Mutating a nanobody against a bacterial plasmid stabilization system protein

Target, the plasmid stabilization system protein: MEFHIELTELALEMIGAIKDRREQQGIIHRIQKLKREPLQQGKPLTGDLKGLYSVRAVGQRYRVVYQVKSEKIIVVVVGVGRRKEGDKKDVYTLLKKLLERPDG

Starting nanobody, numbered sequentially rather than by an antibody scheme: EVKLVESGGGLVQPGGSLRLSCAASGGRFSVFAMGWYRQTPGKQRDLVADIMASGTTNYGDSVKGRFTISRDNTKNTVYLQMNSLKPEDTAVYYCARDDYRYLDSDGNTYYYWGQGTQVTVSS

Here is the predicted structure of the unmutated complex.
């Protein structure tokens, strides 16, 4: 019924880099809501991020990107960042690069 | 396992200074917020100061301008420089780590605590 939440090292680094305490807390609380029905909350991503889901956090400014391992009843948060369509700092653009090149 | 070990407490006269240190072990120091809290008799622990991994600081109103929190991620250590000490600053001071990977039973992020160090400001 309730999923365990795991955060990757990359997700921890992304969360830790947030400068605004209220935004960070908002993201943390949004992540914890993924314990229940994680597949019904987020939208599935496509292309290079196929198999992942995302939810909005802190209004529309942030995205939490996660994988659901239903057999193990685990949600793995793989990244957190701002949504800036067309910008190199966009969270999806960064994740496409970082998840394909985990050593860098 | 996370362990926090405070040092630097003691007895000091009003107007004096002390520097508290907190050595952290258990990994991932650089991604979590660290803080100092104090507890006086009959009261809950109160925030003195905290510092985010990003370097953003926050201070309790009663200590602003007198206390400075800092961190050294290479030494896994957080510091509290306490200047212009007053008798009202007498308390047990606790180092804390805000481990946002976990929530407690009240829905707050989980905190690891040190054993505390006594600071006594008396003439």
């Amino acid at each position: 019924m309730e999923f365990h939440i795991e955060l990757t090292e990359l997700a921890l680094e992304m969360i830790g880099a947030i400068k605004d305490r209220r935004e960070q807390q908002g993201i943390i609380h949004r992540i914890q809501k993924l314990k229940r029905e994680p597949l019904q909350q987020g939208k599935p991503l496509t292309g290079d991020l196929k198999g992942l889901y995302s939810v909005r956090a802190v209004g529309q400014r942030y995205r939490v990107v996660y994988q659901v391992k239903s057999e193990k009843i685990i949600v793995v948060v793989v990244g957190v960042g701002r949504r800036k369509e067309g910008d190199k700092k966009d969270v999806y653009t960064l994740l496409k690069k970082l998840l394909e090149r985990p050593d860098g | 396992e996370v362990k926090l070990v405070e040092s630097g407490g003691g007895l000091v006269q009003p107007g004096g200074s002390l520097r508290l240190s907190c050595a952290a072990s258990g990994g991932r120091f650089s991604v979590f917020a660290m803080g100092w809290y104090r507890q006086t008799p009959g009261k809950q622990r109160d925030l003195v100061a905290d510092i985010m991994a990003s370097g953003t600081t926050n201070y309790g109103d009663s200590v602003k301008g007198r206390f400075t929190i800092s961190r050294d991620n290479t030494k896994n250590t957080v510091y509290l420089q306490m200047n212009s000490l007053k008798p009202e600053d007498t308390a047990v001071y606790y180092c804390a780590r805000d481990d946002y990977r976990y929530l407690d039973s009240d829905g707050n992020t989980y905190y690891y605590w040190g054993q505390g160090t006594q600071v006594t400001v008396s003439s």

Every structure and effect on binding below is a computed estimate, presumably reasonable but never measured.

1. Asp50Glu/Ala53Met/Tyr100Lys changed three nanobody residues. Asp50 had formed a salt bridge with target Arg21, Ala53 had touched target Gly16, and Tyr100 had rested against target Leu12, Ile15 and Ile28. The design ranked far worse than the starting template and could not be placed reliably. Putting a charged lysine on a hydrophobic patch was one plausible cause.

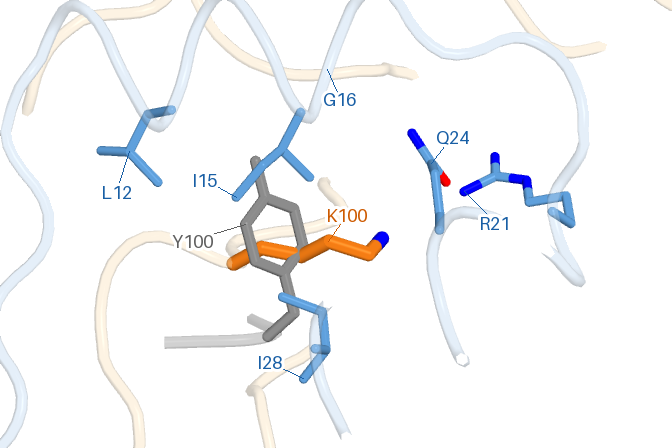
Tyr100Lys near target Leu12, Ile15 and Ile28, with the old side chain gray, the new one orange and the target blue. These views use one predicted model apiece and draw its polar contacts as dashes; only those that persist from model to model count as bonds in the text.

2. Arg28Leu/Arg101Val removed two arginines that touched target Leu12. Arg28 had also paired with target Glu9, and Arg101 had reached target Leu7. The calculation strongly disfavored the change and gave no dependable pose. The shorter, uncharged side chains probably could not replace the arginines' reach or salt bridge.

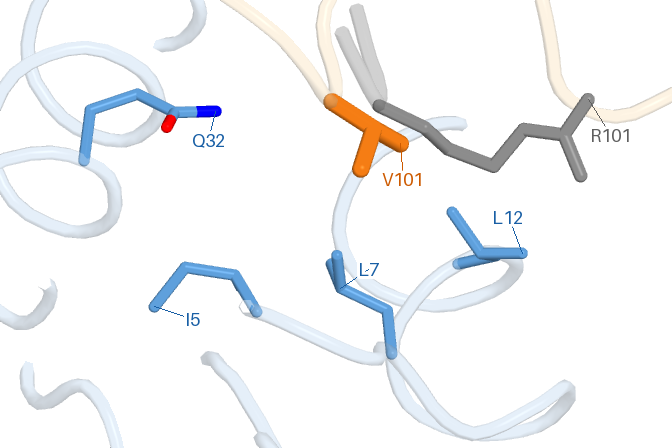
Arg101Val with target Leu7 and Leu12.

3. Tyr100Phe/Asp104Ile altered CDR3, where Tyr100 had hydrogen-bonded to the backbone of target Leu12 and Asp104 had lacked a steady partner. The modelled interaction got stronger, and this became the template. Phe100 lost the hydrogen bond but kept its hydrophobic contacts. Ile104 settled against target Ile5, Leu7, Ile28 and Ile31, its backbone bonding to target Lys35. Covering this nonpolar surface between strand and helix likely explained the gain, although neither mutation was tested alone.

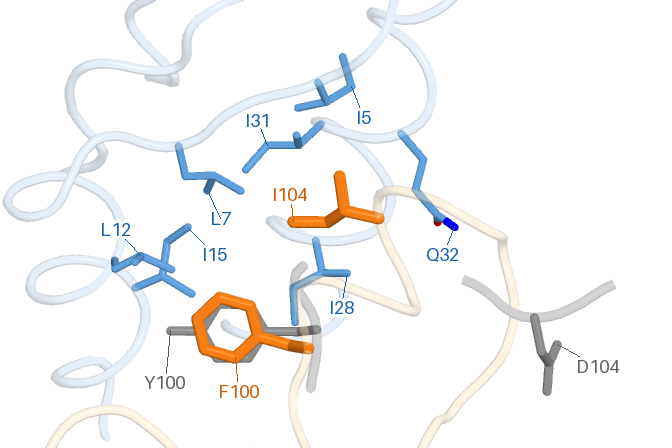
Tyr100Phe/Asp104Ile with target Ile5, Leu7, Leu12, Ile15, Ile28 and Ile31.

4. Ser105Thr/Asp106Leu lay beside target Lys35, which Ser105 had bonded through its backbone and Asp106 had only grazed. The pair was predicted to be harmless but no better, so the template stayed. Both contacts persisted, presumably because neither depended much on the side chain.

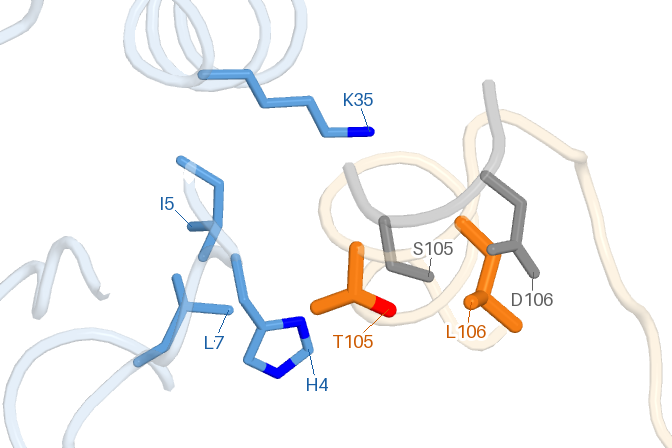
Ser105Thr/Asp106Leu with target His4, Ile5 and Lys35.

5. Ser54Ala/Leu103Trp replaced a serine that contacted target Ile18 and Lys19 and a leucine lying on target Ile28. The ranking hardly moved, and the template was kept. Ala54 traded a hydrogen bond to the target's Ile18 backbone for contact with its Ala17, while Trp103 added target His29. These small changes may have offset each other.

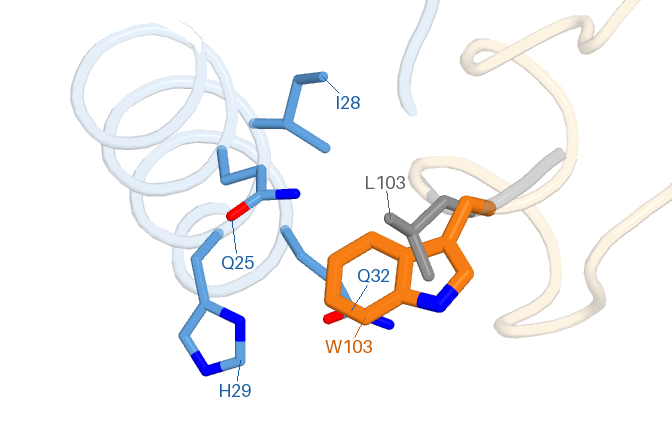
Leu103Trp with target Ile28, His29 and Gln32.

6. Ala33Gln/Ser54Ala/Thr109Pro again removed the serine beside target Ile18 and Lys19, along with two residues lacking steady contacts. The combination was predicted to be helpful and became the template. Gln33 hydrogen-bonded to target Arg21, Ala54 touched target Ala17 and Lys19, and Pro109 made no lasting contact. The new polar partner for the arginine was a likely contributor, though proline might also have stiffened CDR3.

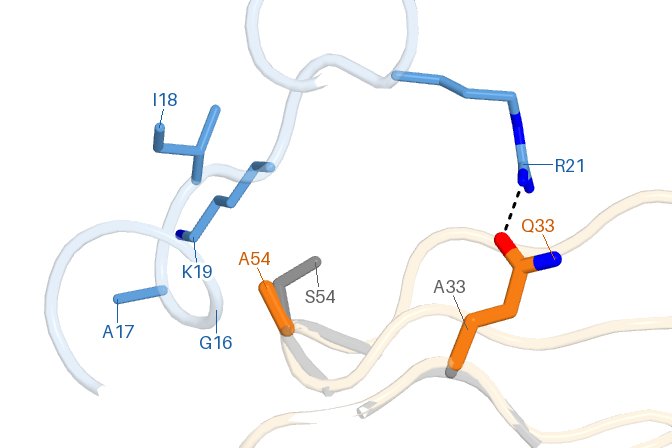
Ala33Gln/Ser54Ala with target Ala17, Lys19 and Arg21.

7. Met52Glu/Ala54Gln changed CDR2, where Met52 had lain against target Arg21 and Gln24, and Ala54 against target Ala17 and Lys19. The modelled interaction became much weaker. The pose shifted, and neither new residue held a contact. Despite its opposite charge, glutamate did not pair with the arginine, suggesting that fit mattered more than charge here.

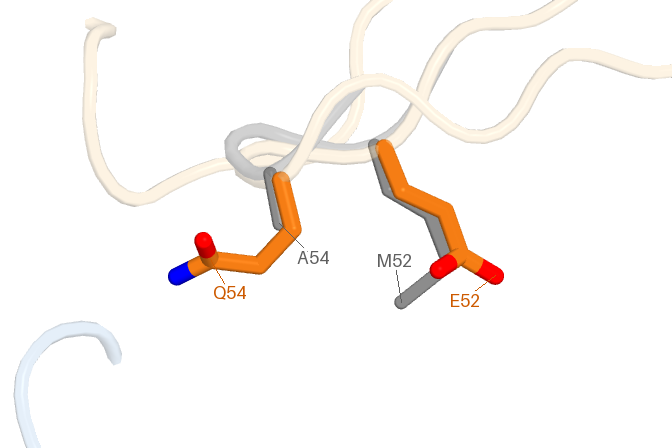
Met52Glu/Ala54Gln, with the old binder laid onto the new pose.

8. Ala53Gly/Thr56Val/Ile104Tyr altered an alanine brushing target Gly16, a threonine bonded to the backbone of target Lys19, and the isoleucine between the target's strand and helix. This design ranked far worse. Val56 touched the lysine without hydrogen-bonding, and Tyr104 had no steady contact. Tyrosine may have been too large or polar for that site.

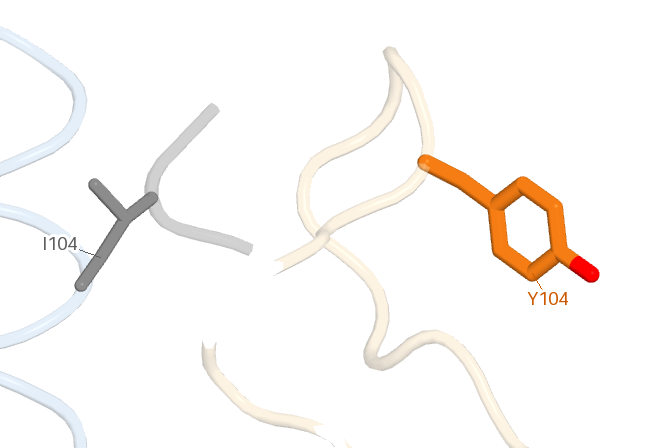
Ile104Tyr, with the old binder superimposed on the new pose.

9. Thr56Trp/Ile104Val revisited the threonine bonded to target Lys19 and the isoleucine on target Ile5, Leu7, Ile28 and Ile31. It was predicted to be very harmful. Trp56 still bonded to the lysine's backbone, but Val104 lost target Ile31 and Lys35. Valine may have underfilled the site, or tryptophan may have crowded CDR2.

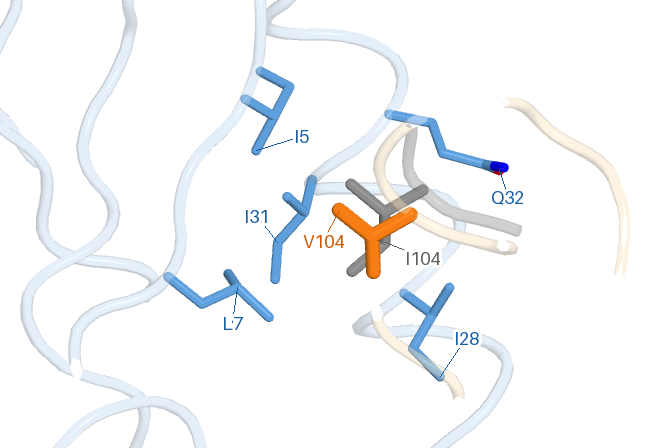
Ile104Val with target Ile5, Leu7, Ile28 and Ile31.

10. Ala53Gln/Gly107Ser enlarged two residues that had only skimmed the target, the first at its Gly16 and the second at its Gln32 and Lys35. The calculation strongly disfavored the pair. Gln53 bonded to the backbone of target Ala17, but nanobody Ala54 lost that residue and nanobody Ser105 lost its bond to target Lys35. The small originals perhaps let their neighbors sit closer.

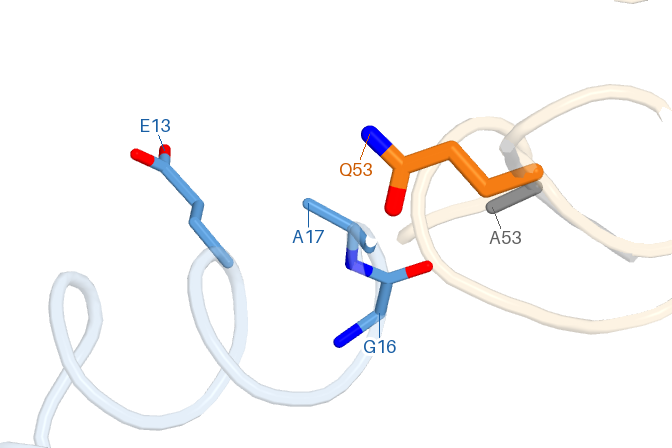
Ala53Gln with target Glu13, Gly16 and Ala17.

11. Ile104Glu/Gly107Tyr replaced the isoleucine on the target's nonpolar patch and the glycine near target Gln32 and Lys35. The result ranked far below the template. Glu104 instead touched target Glu6 and the backbone of target Leu7, while Tyr107 found no partner. A carboxylate is costly to bury, which probably drove it off the patch.

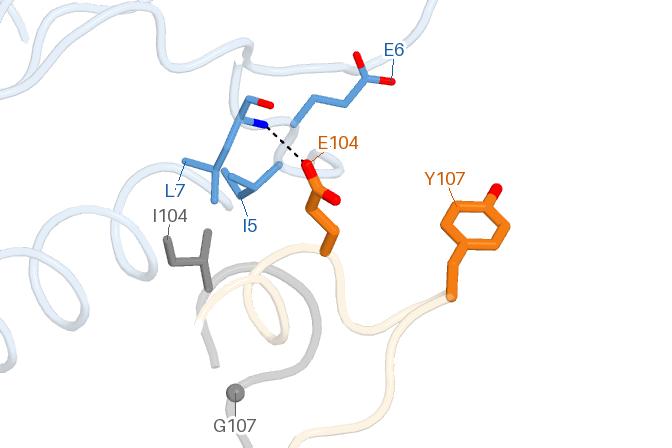
Ile104Glu/Gly107Tyr with target Ile5, Glu6 and Leu7, the old binder laid onto the new pose.

12. Val31Tyr/Met52Gln/Ile104Thr involved all three CDRs. Val31 had touched target Leu12 and Glu13, Met52 target Arg21 and Gln24, and Ile104 the nonpolar patch. The modelled interaction weakened greatly. Tyr31 gained a hydrogen bond to target Glu9, but Gln52 lost target Gln24 and Thr104 disengaged. New polar bonding apparently could not repay the lost packing.

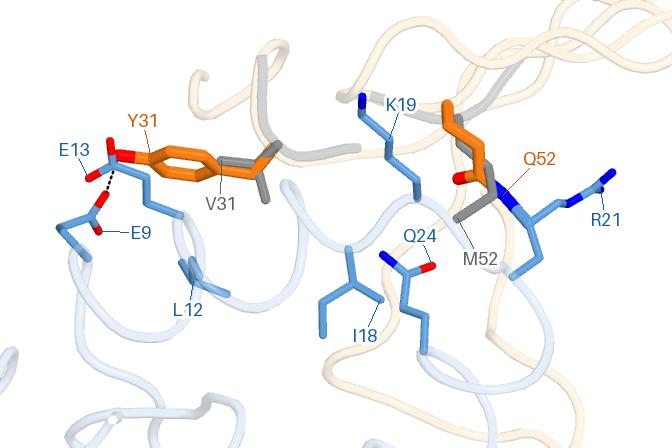
Val31Tyr/Met52Gln with target Glu9, Leu12, Glu13, Arg21 and Gln24.

13. Gln33Trp/Thr56Glu/Ile104Phe replaced hydrogen-bond partners of target Arg21 and Lys19, plus the isoleucine on the patch. The set was predicted to be very harmful. Yet Phe104 still covered the patch, and both Trp33 and Glu56 contacted target Arg21. Nanobody Arg28 slipped off target Leu12 and nanobody Ala54 off target Ala17, but the contacts did not explain so large a drop.

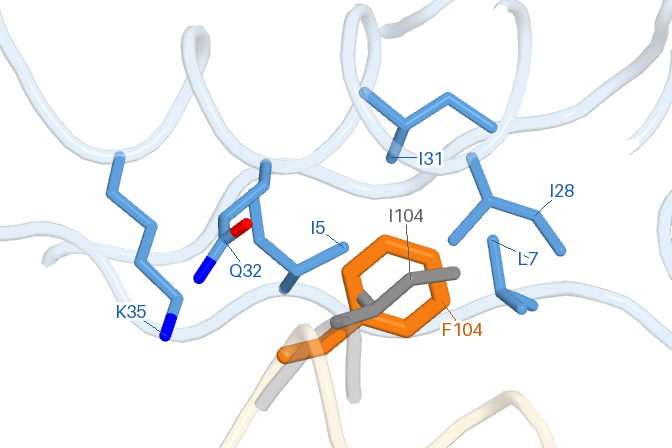
Ile104Phe with target Ile5, Leu7, Ile28, Ile31 and Gln32.

14. Met52Val/Phe100Tyr shortened the residue on target Arg21 and Gln24 and restored a hydroxyl to the ring on target Leu12, Ile15 and Ile28. It ranked far worse, with no trustworthy placement. Because the starting design had accommodated Tyr100, the short, branched valine was the likelier cause.

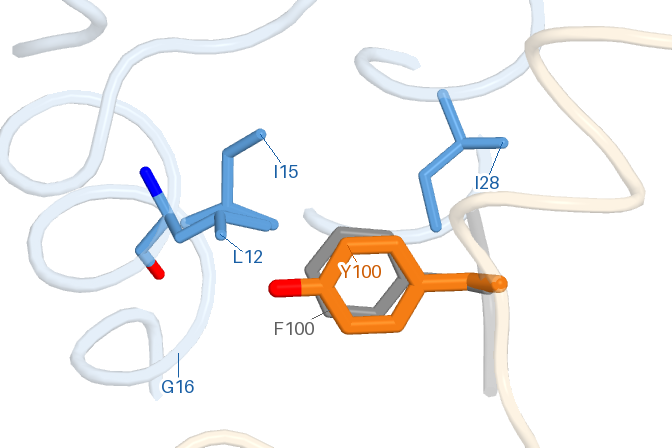
Phe100Tyr with target Leu12, Ile15 and Ile28.

15. Arg28Lys/Ser105Thr/Asp106Arg changed the salt-bridge partner of target Glu9 and two residues beside target Lys35. The calculation was essentially indifferent, and the template stayed. Lys28 preserved both the bridge and the contact with target Leu12, suggesting that either long, positive side chain could serve. Thr105 and Arg106 only brushed the target.

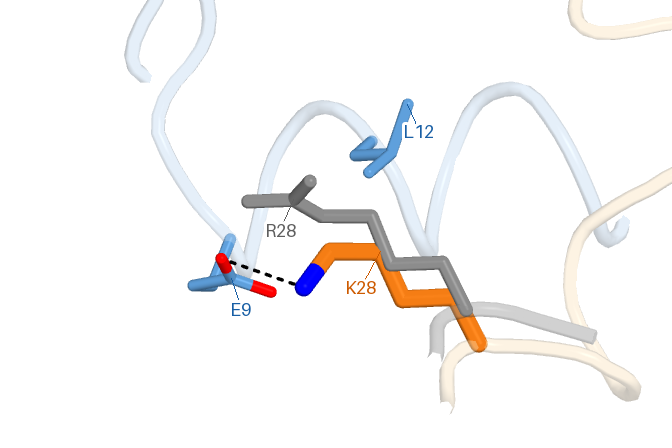
Arg28Lys with target Glu9 and Leu12.

16. Leu103Tyr/Ser105Trp introduced two aromatic residues. Leu103 had contacted target Ile28 and Gln32, while Ser105 had offered only a backbone bond to target Lys35. The calculation favored this design, making it the template. Tyr103 spread across target Ile28, His29 and Gln32. Trp105 kept the backbone bond, leaned on target His4 and hydrogen-bonded to the backbone of target Ile5. Together the rings probably widened the interface around nanobody Ile104.

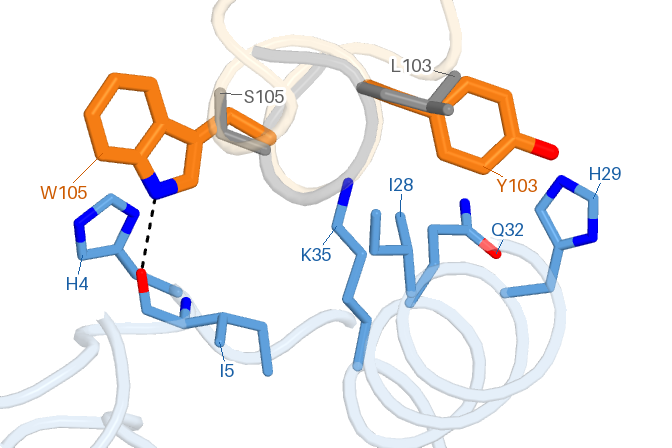
Leu103Tyr/Ser105Trp with target His4, Ile5, Ile28, His29 and Gln32.

17. Ile104Asp/Trp105Ser restored the starting residues in place of those covering the nonpolar patch and target His4. The modelled interaction was far weaker. Neither position kept a steady contact, consistent with small polar residues being unable to anchor this stretch of CDR3.

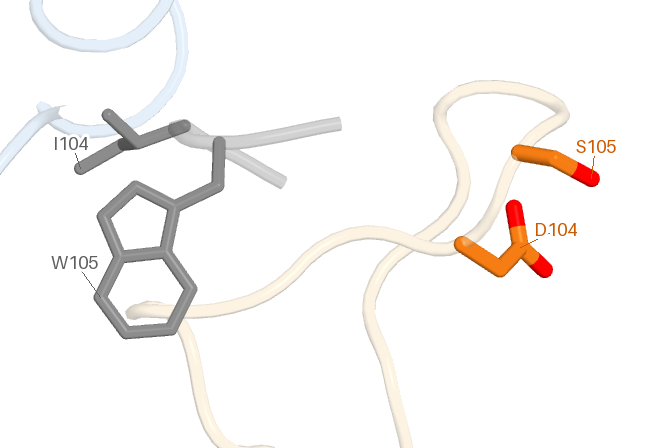
Ile104Asp/Trp105Ser, with the old binder overlaid on the new pose.

18. Tyr103Asn/Trp105Ser removed the rings that lay against target His29 and His4, respectively. The design ranked worse. Asn103 hydrogen-bonded to target Gln32, but both histidine contacts vanished, probably accounting for the loss. The drop was milder than in design 17, which shared Trp105Ser, suggesting that Ile104Asp had done much of the damage there.

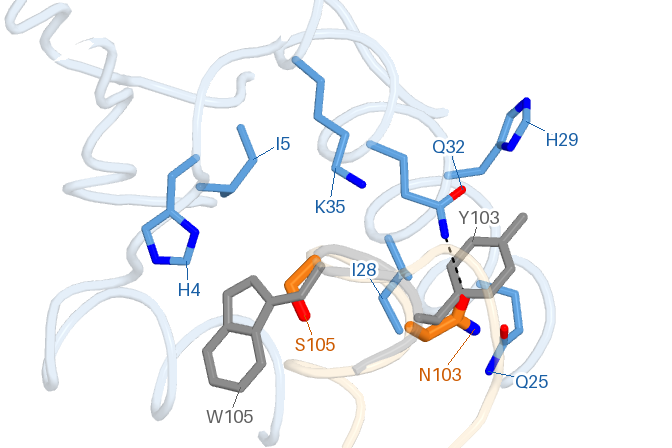
Tyr103Asn/Trp105Ser with target His4, Ile28, His29 and Gln32.

Design 16 was the best overall and ranked far better than the start. It carried Ala33Gln/Ser54Ala/Tyr100Phe/Leu103Tyr/Asp104Ile/Ser105Trp/Thr109Pro.

Final nanobody: EVKLVESGGGLVQPGGSLRLSCAASGGRFSVFQMGWYRQTPGKQRDLVADIMAAGTTNYGDSVKGRFTISRDNTKNTVYLQMNSLKPEDTAVYYCARDDFRYYIWDGNPYYYWGQGTQVTVSS

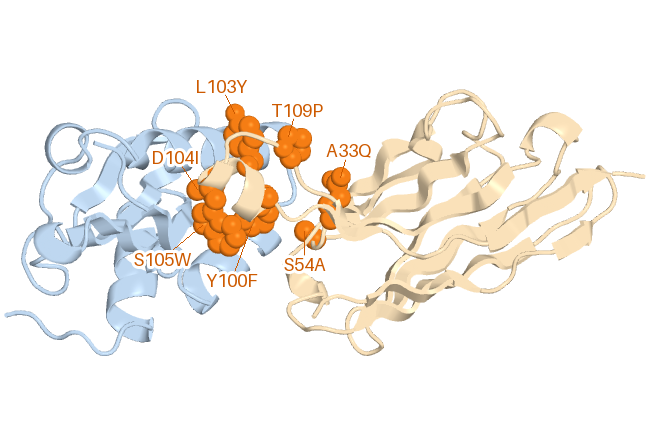
The final complex, with the target pale blue, the nanobody pale orange and side chains differing from the start as orange spheres.

Against this target, the predictions favored a hydrophobic CDR3. Nanobody Ile104 covered target Ile5, Leu7, Ile28 and Ile31, while nanobody Phe100 covered target Leu12, Ile15 and Ile28. Aromatic residues at positions 103 and 105 extended that surface to target His29 and His4. Around it, the favored nanobody supplied a positive residue at 28 for target Glu9, Gln33 and Asp50 for target Arg21, and Thr56 for the backbone of target Lys19. It also kept a flexible methionine at 52 and small residues at 53, 54 and 107.

The calculation disfavored every design that replaced nanobody Ile104 or Met52, enlarged Ala53 or Gly107, or removed Arg28 and Arg101 together. Charged or polar residues at 104 looked especially worth avoiding. Because mutations always came in groups, these preferences for single positions remained inferences.